Side-Chain Choices in a Minibinder for a Bacterial Nitroreductase

The target was a bacterial nitroreductase family protein.

Target sequence: MSKEDIKKQIRTAFDHRVAVRVYNDQEISHDDMDFILDTAWLSPSSIGLEAWRFVVLDRKQIEKLRDELKAVAWGAQYQLDTASHFVLLIAEKNARYDSESVKNSLIRRGLGEGDALNSRLATYESFQKNDMKMADNPRALFDWTAKQTYIALGNMMTTASMLGIDSCPIEGFNYEKVNSILANAGIINPDNEGIASMVSFGYRLRDPKHPRSRKPREEVITWLD

Starting minibinder: RRRRTPAEQDEARRRFFLLFRKVPAVSDPAVLAGATPAQQRFVEDALREIDEEQELNGGNDAFSFAPPPERDYTEEDDELADEFAEFVNR

This is the structural model for those sequences.
Amino acid sequence: MSKEDIKKQIRTAFDHRVAVRVYNDQEISHDDMDFILDTAWLSPSSIGLEAWRFVVLDRKQIEKLRDELKAVAWGAQYQLDTASHFVLLIAEKNARYDSESVKNSLIRRGLGEGDALNSRLATYESFQKNDMKMADNPRALFDWTAKQTYIALGNMMTTASMLGIDSCPIEGFNYEKVNSILANAGIINPDNEGIASMVSFGYRLRDPKHPRSRKPREEVITWLD
Amino acid sequence: RRRRTPAEQDEARRRFFLLFRKVPAVSDPAVLAGATPAQQRFVEDALREIDEEQELNGGNDAFSFAPPPERDYTEEDDELADEFAEFVNR
């Protein structure tokens, strides 16, 4: 496949992708949904921390949570009623340089206990304290891990569109009340995790009625050349 | 007619769209072949609401953040849904 053929496929996916909120009755196959989730799993994150989880709900699982979620997720009303799948993007809280999460991440990447690990932890301490200034701000730490999940979100939506699967990213919900619902359901530990965003997946009921509206390209992209 | 509670309105909307989603791609005129005027109106009402909700949320490229537009689902809407259920089950 030529580079130009690949560009055409990607451009077609971006031209086709819209925020689809009402889905038809067709369900996404487990194989296709698993492939979409692989792109979340393989997404990059700051310091390679991977301080995220992606919780997948099929229609049966959506139905179990639907009424509770609809009470607090105003941006997910039609999606909770009609989507084939929902993915909850969960971010770790308190991913501070001295947490078990950061230490385990370095051990997993092959740093044994000792000087190499301690040197890397000192680098991460300086990064969080001096460069990002977030080490003693729990909100900033969560926002840091939460924004990493948006990389995975973009990858999942793009991959879905290339497979002819529609999606909708969702931020319109009460974060504290969603966390309470998820904690009561045993989906998250609210001391260590929080909801970052949601995304629904399915097949569109119809094509969008209106064309895309974007800022002029030259207002968004500046070449310094 | 008695005003429905918010929960009753949500259930009416849910029923409306669960029935609507059983019809394959409505852009094909053959999909509605043999539909009565009431059954056609059901589809038109669903499409109108979907279009309004899309625009309220900032169009095709926006994260979803706002609820559907407020709509009073009435007993007439229930009757349209009942008629459409006959079409779906034919």

All structures, and all verdicts on whether binding rose, fell or held steady, were computed rather than measured.

The first variant changed Arg21 to Asn in the binder's first helix and Asn57 to Asp in its second, and it was predicted to weaken binding. Binder Arg21 had formed a salt bridge with target Asp25 and a hydrogen bond to the backbone of target Thr82, while binder Asn57 had rested against the target's own Arg21. The variant could not be placed reliably on the target, so its contacts were unknown, and neither mutation could be blamed alone.

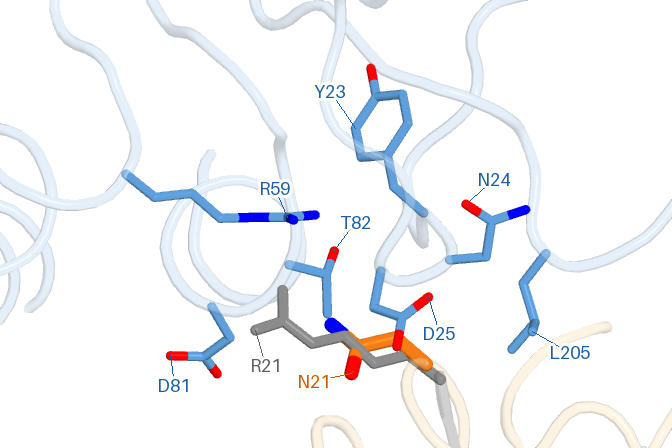
Binder Arg21 to Asn near target Asn24, Asp25 and Thr82, with the old side chain in gray, the new one in orange and target residues in blue. These views use one predicted model apiece and draw its polar contacts as dashes; the text counts only contacts that most of the models share.

Val26 to Pro, in the loop after the binder's first helix, was predicted to strengthen binding. Valine had only grazed target Leu205, and proline likewise just brushed target Leu205 and Arg206. Nearby, however, binder Pro24 settled against target Asn24, and binder Ala25 gained a backbone hydrogen bond with target Leu205. Proline restricts the backbone, so it may have held the loop in a shape that suited its neighbours. This variant became the incumbent, the design on which further mutations were made.

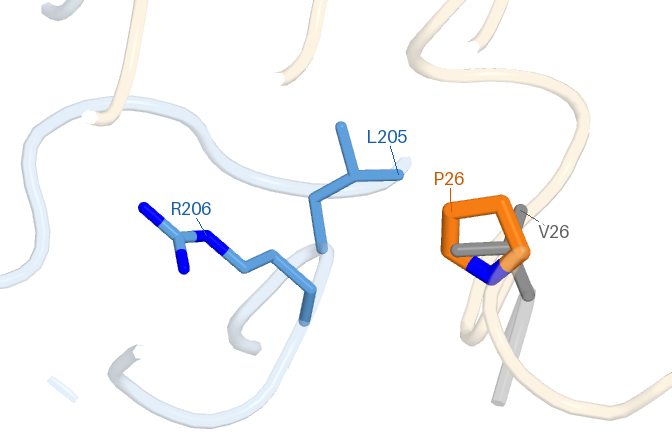
Binder Val26 to Pro, beside target Leu205 and Arg206.

Changing Leu18 to Tyr in the binder's first helix was expected to reduce affinity. Leucine had made glancing contact with target Asp81, whereas tyrosine found no lasting partner. Binder Arg14 also lost its packing against that aspartate, and binder Arg21 its backbone hydrogen bond with target Asp25, suggesting that the larger ring unsettled the helix's fit.

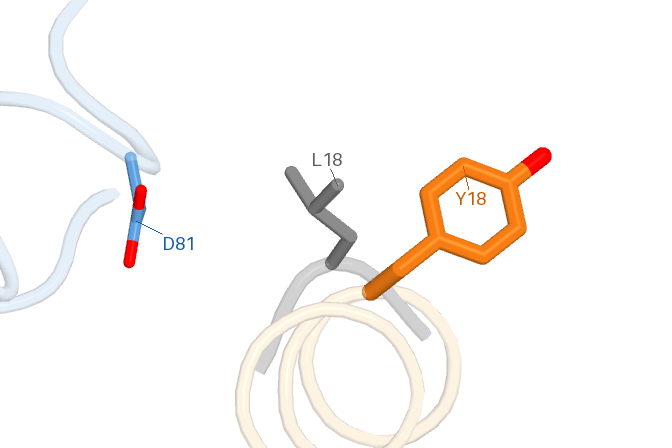
Binder Leu18 to Tyr, with target Asp81.

With Lys22 to Thr, at the end of the same helix, the binder was predicted to bind more weakly. Lysine had formed a salt bridge with target Asp25, which the short, neutral threonine scarcely reached. The recently gained contacts of binder Pro24 and Ala25 disappeared too, so the charge pair may have helped to anchor the adjoining loop.

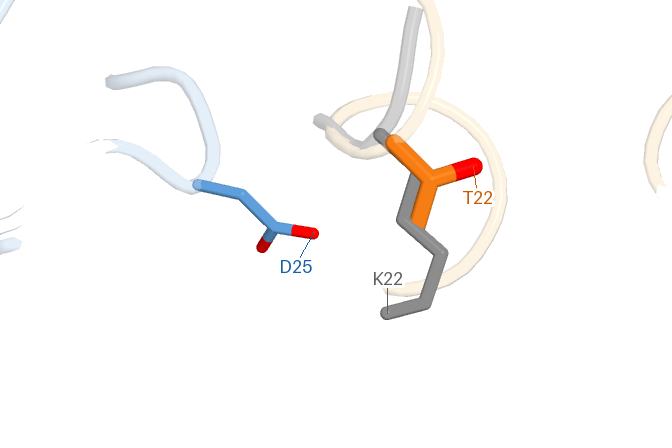
Binder Lys22 to Thr, next to target Asp25.

Gln54 to Glu, in the binder's second helix, was expected to enhance affinity. Glutamine had hydrogen-bonded to target Arg21; glutamate instead made a salt bridge with target Arg206, while the backbone of binder Gly59 picked up a hydrogen bond to target Arg21. An acid of nearly the same size probably suited this basic stretch of the target. The incumbent now carried both Pro26 and Glu54.

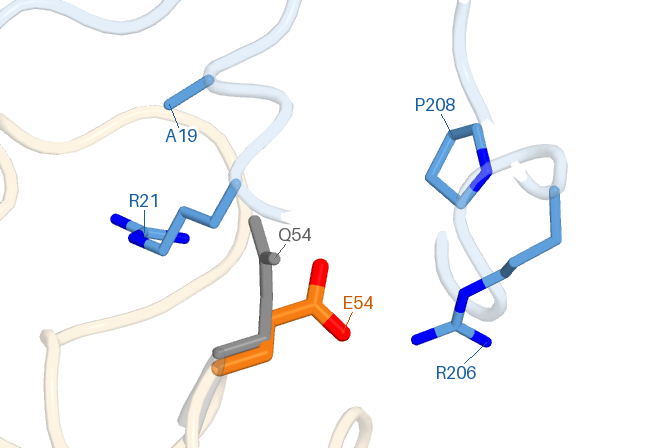
Binder Gln54 to Glu, among target Ala19, Arg21, Arg206 and Pro208.

The next variant paired Leu47 to Ala in the binder's second helix with Asp61 to Val in the following loop, and was predicted to bind far more weakly. Leucine had lain against target Arg206, which alanine hardly reached. Aspartate had formed salt bridges with target Arg17, Arg212 and Arg214; valine still touched the latter two but offered them no charge. The salt bridge from binder Glu54 was lost as well. Poorer charge pairing was a likely cause, though the two mutations' shares could not be separated.

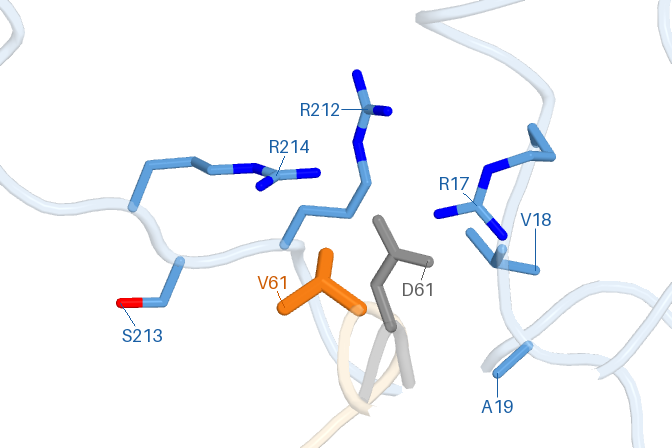
Binder Asp61 to Val, with target Arg17, Arg212 and Arg214.

Asp10 to Leu, early in the binder's first helix, was predicted to weaken binding. Aspartate had occupied a mixed environment, paired with target Lys70 but close to the like charge of target Asp81. Leucine removed both attraction and repulsion, and merely skimmed target Lys70 and Gln77. The salt bridge was apparently worth more than the repulsion cost.

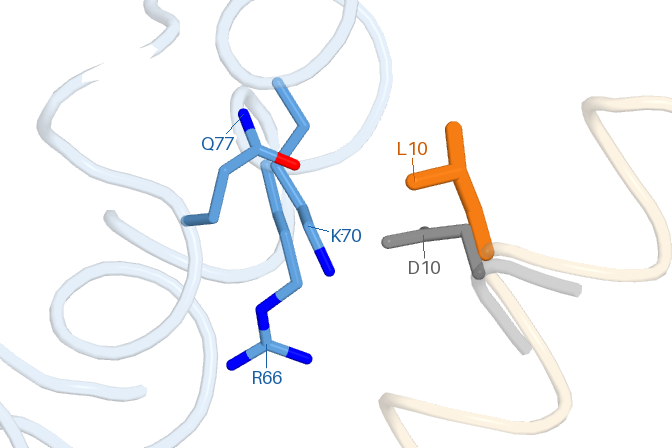
Binder Asp10 to Leu, near target Arg66, Lys70 and Gln77.

Together, Val23 to Trp in the loop after the binder's first helix and Asp51 to Gln in its second helix were expected to reduce affinity sharply. Tryptophan, despite its size, made no more of target Leu205 than valine's faint contact had. Aspartate had held salt bridges with target Arg206 and Lys209, which glutamine replaced with a hydrogen bond and simple packing, respectively. Binder Lys22 also lost its salt bridge. The missing charge pairs plausibly mattered, but the bulky tryptophan may have contributed.

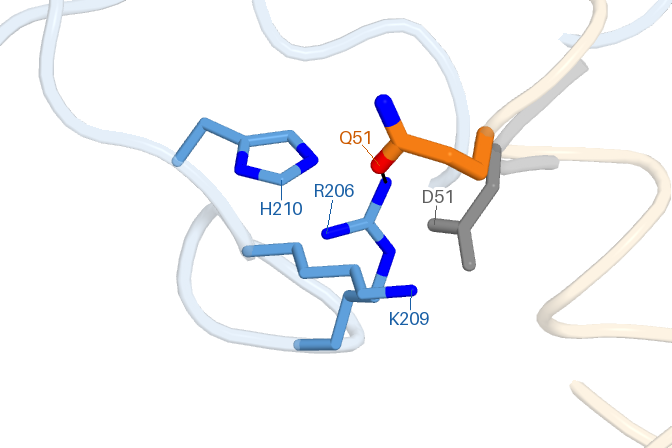
Binder Asp51 to Gln, alongside target Arg206, Lys209 and His210.

A variant carrying Glu53 to Tyr in the binder's second helix was predicted to bind more weakly. Glutamate had made a salt bridge with target Arg21 while leaning on target Tyr78. Tyrosine lay against both and added hydrogen bonds to the target backbone at Trp74, Gly75 and Gln77. These additions seemingly failed to repay the loss of the salt bridge and of a hydrogen bond from binder Asp61 to the backbone of target Ala19.

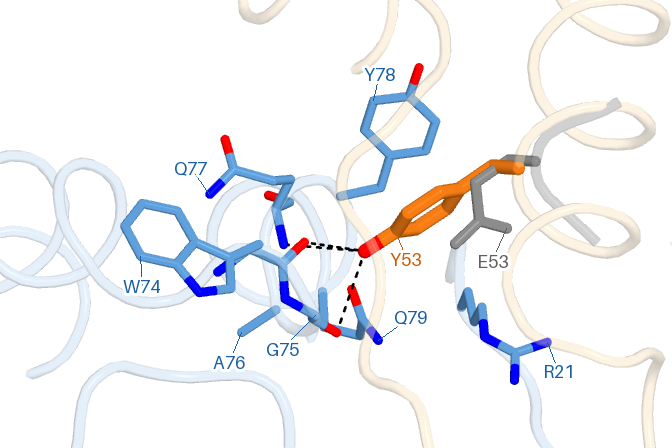
Binder Glu53 to Tyr, with target Arg21 and the stretch from Trp74 to Gln79.

Ser64 to Tyr, in the loop after the binder's second helix, was predicted to weaken binding greatly. Serine had hydrogen-bonded to target Arg21, Gln79 and the backbone of Gly75, while its own backbone paired with that of target Pro169, Glu171 and Gly172. Tyrosine kept no stable contact with the target. Most likely the ring could not fit where serine had nestled, and so pulled the backbone away too.

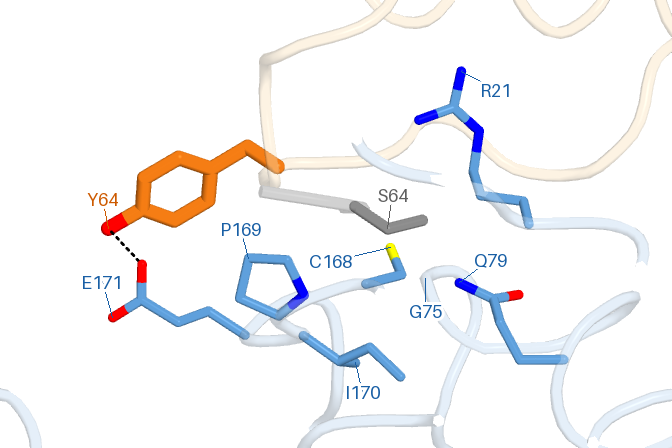
Binder Ser64 to Tyr, among target Arg21, Gly75, Gln79, Pro169 and Glu171.

In the same binder loop, Asp61 to Arg was expected to reduce affinity. The salt bridges with target Arg17, Arg212 and Arg214 vanished. The new arginine lay along target Arg212, Ser213 and Arg214 and hydrogen-bonded to the serine's backbone, but it brought positive charge into a positive cluster. Like the earlier valine variant, this pointed to a preference for an acid here.

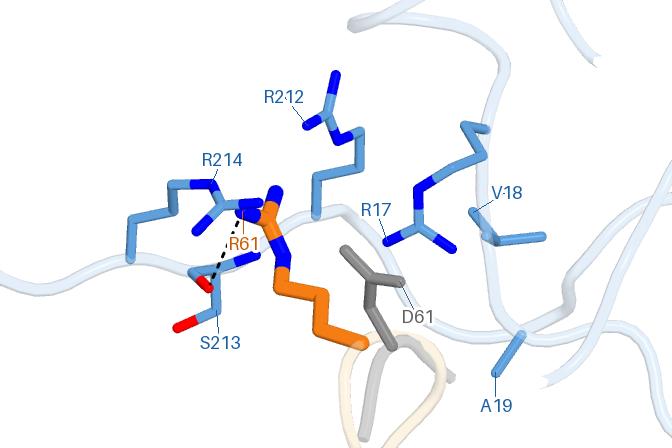
Binder Asp61 to Arg, near target Arg17, Arg212, Ser213 and Arg214.

Combining Arg21 to Tyr in the first helix with Glu53 to Ile in the second gave a binder predicted to bind much more weakly. Tyrosine stayed against target Asp25 and Thr82, but without arginine's salt bridge and hydrogen bonds. Isoleucine stayed against target Tyr78, but could not pair with target Arg21. Neither mutation was isolated, though the result suggested that packing alone was a poor substitute for these polar contacts.

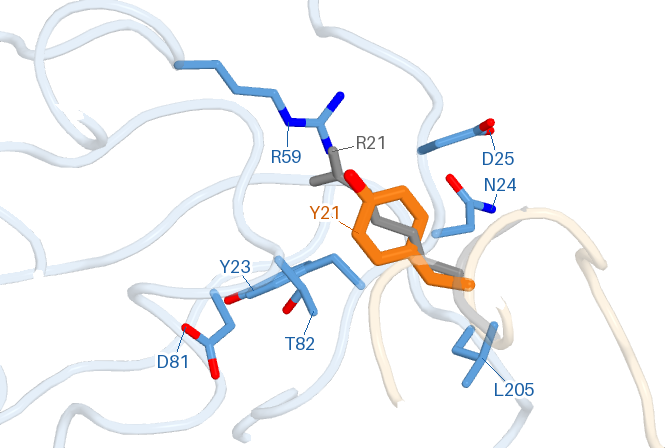
Binder Arg21 to Tyr, beside target Asn24, Asp25, Arg59 and Thr82.

Phe20 to Leu in the first helix and Ala25 to Asn in the adjoining loop gave a binder predicted to bind more tightly. Leucine rested on target Leu205 as phenylalanine had, and asparagine kept alanine's backbone hydrogen bond to that residue, so the direct contacts did not explain the gain. Elsewhere, binder Pro26 closed onto target Leu205 and binder Ser64 onto target Ile170, perhaps reflecting a better overall fit. Both mutations passed into the incumbent, their separate effects unknown.

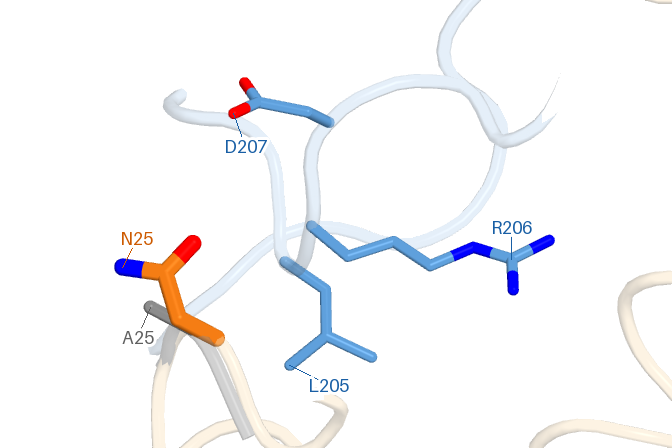
Binder Ala25 to Asn, with target Leu205, Arg206 and Asp207.

Ile50 to Glu in the binder's second helix, together with Pro69 to Ile in the loop beyond, was expected to leave affinity about unchanged. Glutamate preserved the contact with target Val22 and added a salt bridge with target Arg206, while binder position 69 remained on the fringe of target Tyr78. However, binder Glu53 lost its salt bridge and binder Gly59 its hydrogen bond, both with target Arg21. Gains and losses may have cancelled, and the incumbent stayed.

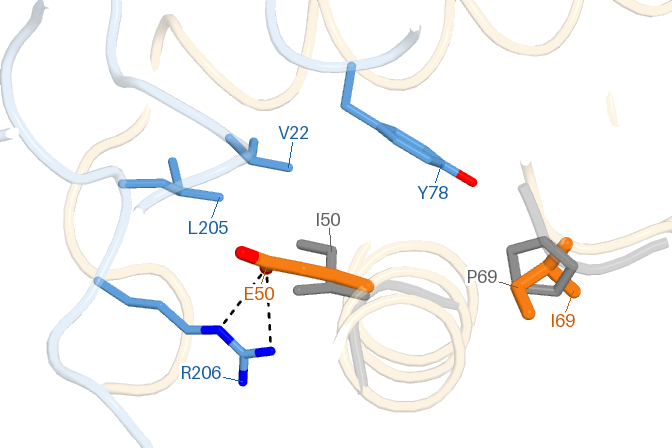
Binder Ile50 to Glu and Pro69 to Ile, with target Val22, Tyr78, Leu205 and Arg206.

Gly59 to Gln and Ser64 to Leu, both in the loop after the binder's second helix, were jointly predicted to weaken binding. Glycine's backbone hydrogen bond to target Arg21 gave way to marginal contacts with target Arg21 and Ser213. Leucine leaned on target Trp74 but lost serine's entire hydrogen-bond network. As with tyrosine, a larger residue seemed ill suited to position 64, although the glutamine may have shared responsibility.

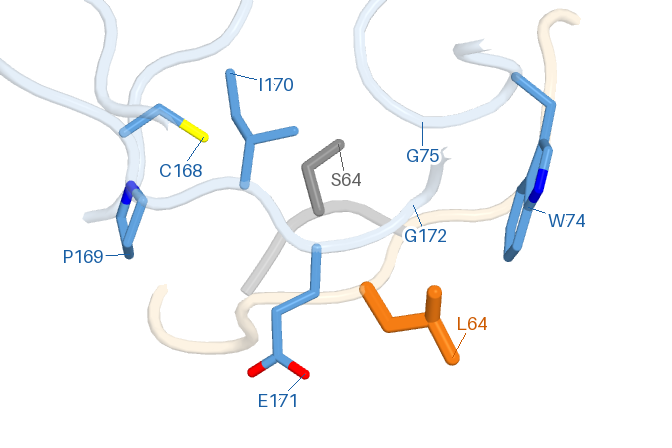
Binder Ser64 to Leu, near target Trp74, Gly75 and Cys168 through Gly172.

The best design overall thus carried Phe20 to Leu, Ala25 to Asn, Val26 to Pro and Gln54 to Glu. It had a confidently modelled interface and was predicted to bind far more tightly than the starting design.

Its sequence: RRRRTPAEQDEARRRFFLLLRKVPNPSDPAVLAGATPAQQRFVEDALREIDEEEELNGGNDAFSFAPPPERDYTEEDDELADEFAEFVNR

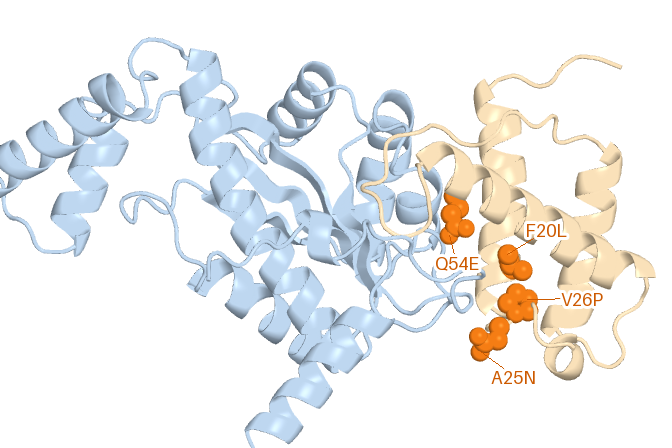
The whole final complex, with the target in pale blue, the binder in pale orange and the side chains that differ from the start as orange spheres.

What the predictions favored was a binder that matched this target's charges patch by patch. That meant acids at binder positions 51 and 54 for the patch around target Arg206, at 53 for target Arg21, at 61 for target Arg17, Arg212 and Arg214, and at 10 for target Lys70, although the Glu54 salt bridge was not evident in the final model. Facing target Asp25, they favored the binder's basic Arg21 and Lys22.

They also favored a small, hydrogen-bonding serine at binder position 64 and, near target Leu205, proline at 26 along with the Leu20 and Asn25 pair. Binder Phe17 and Phe63 supplied packing against target Tyr78 and Tyr150, respectively, but were never varied. The changes to avoid, by these predictions, were neutralizing or reversing paired charges, enlarging position 64, and introducing tyrosine at 18 or 53, even where the ring offered new contacts.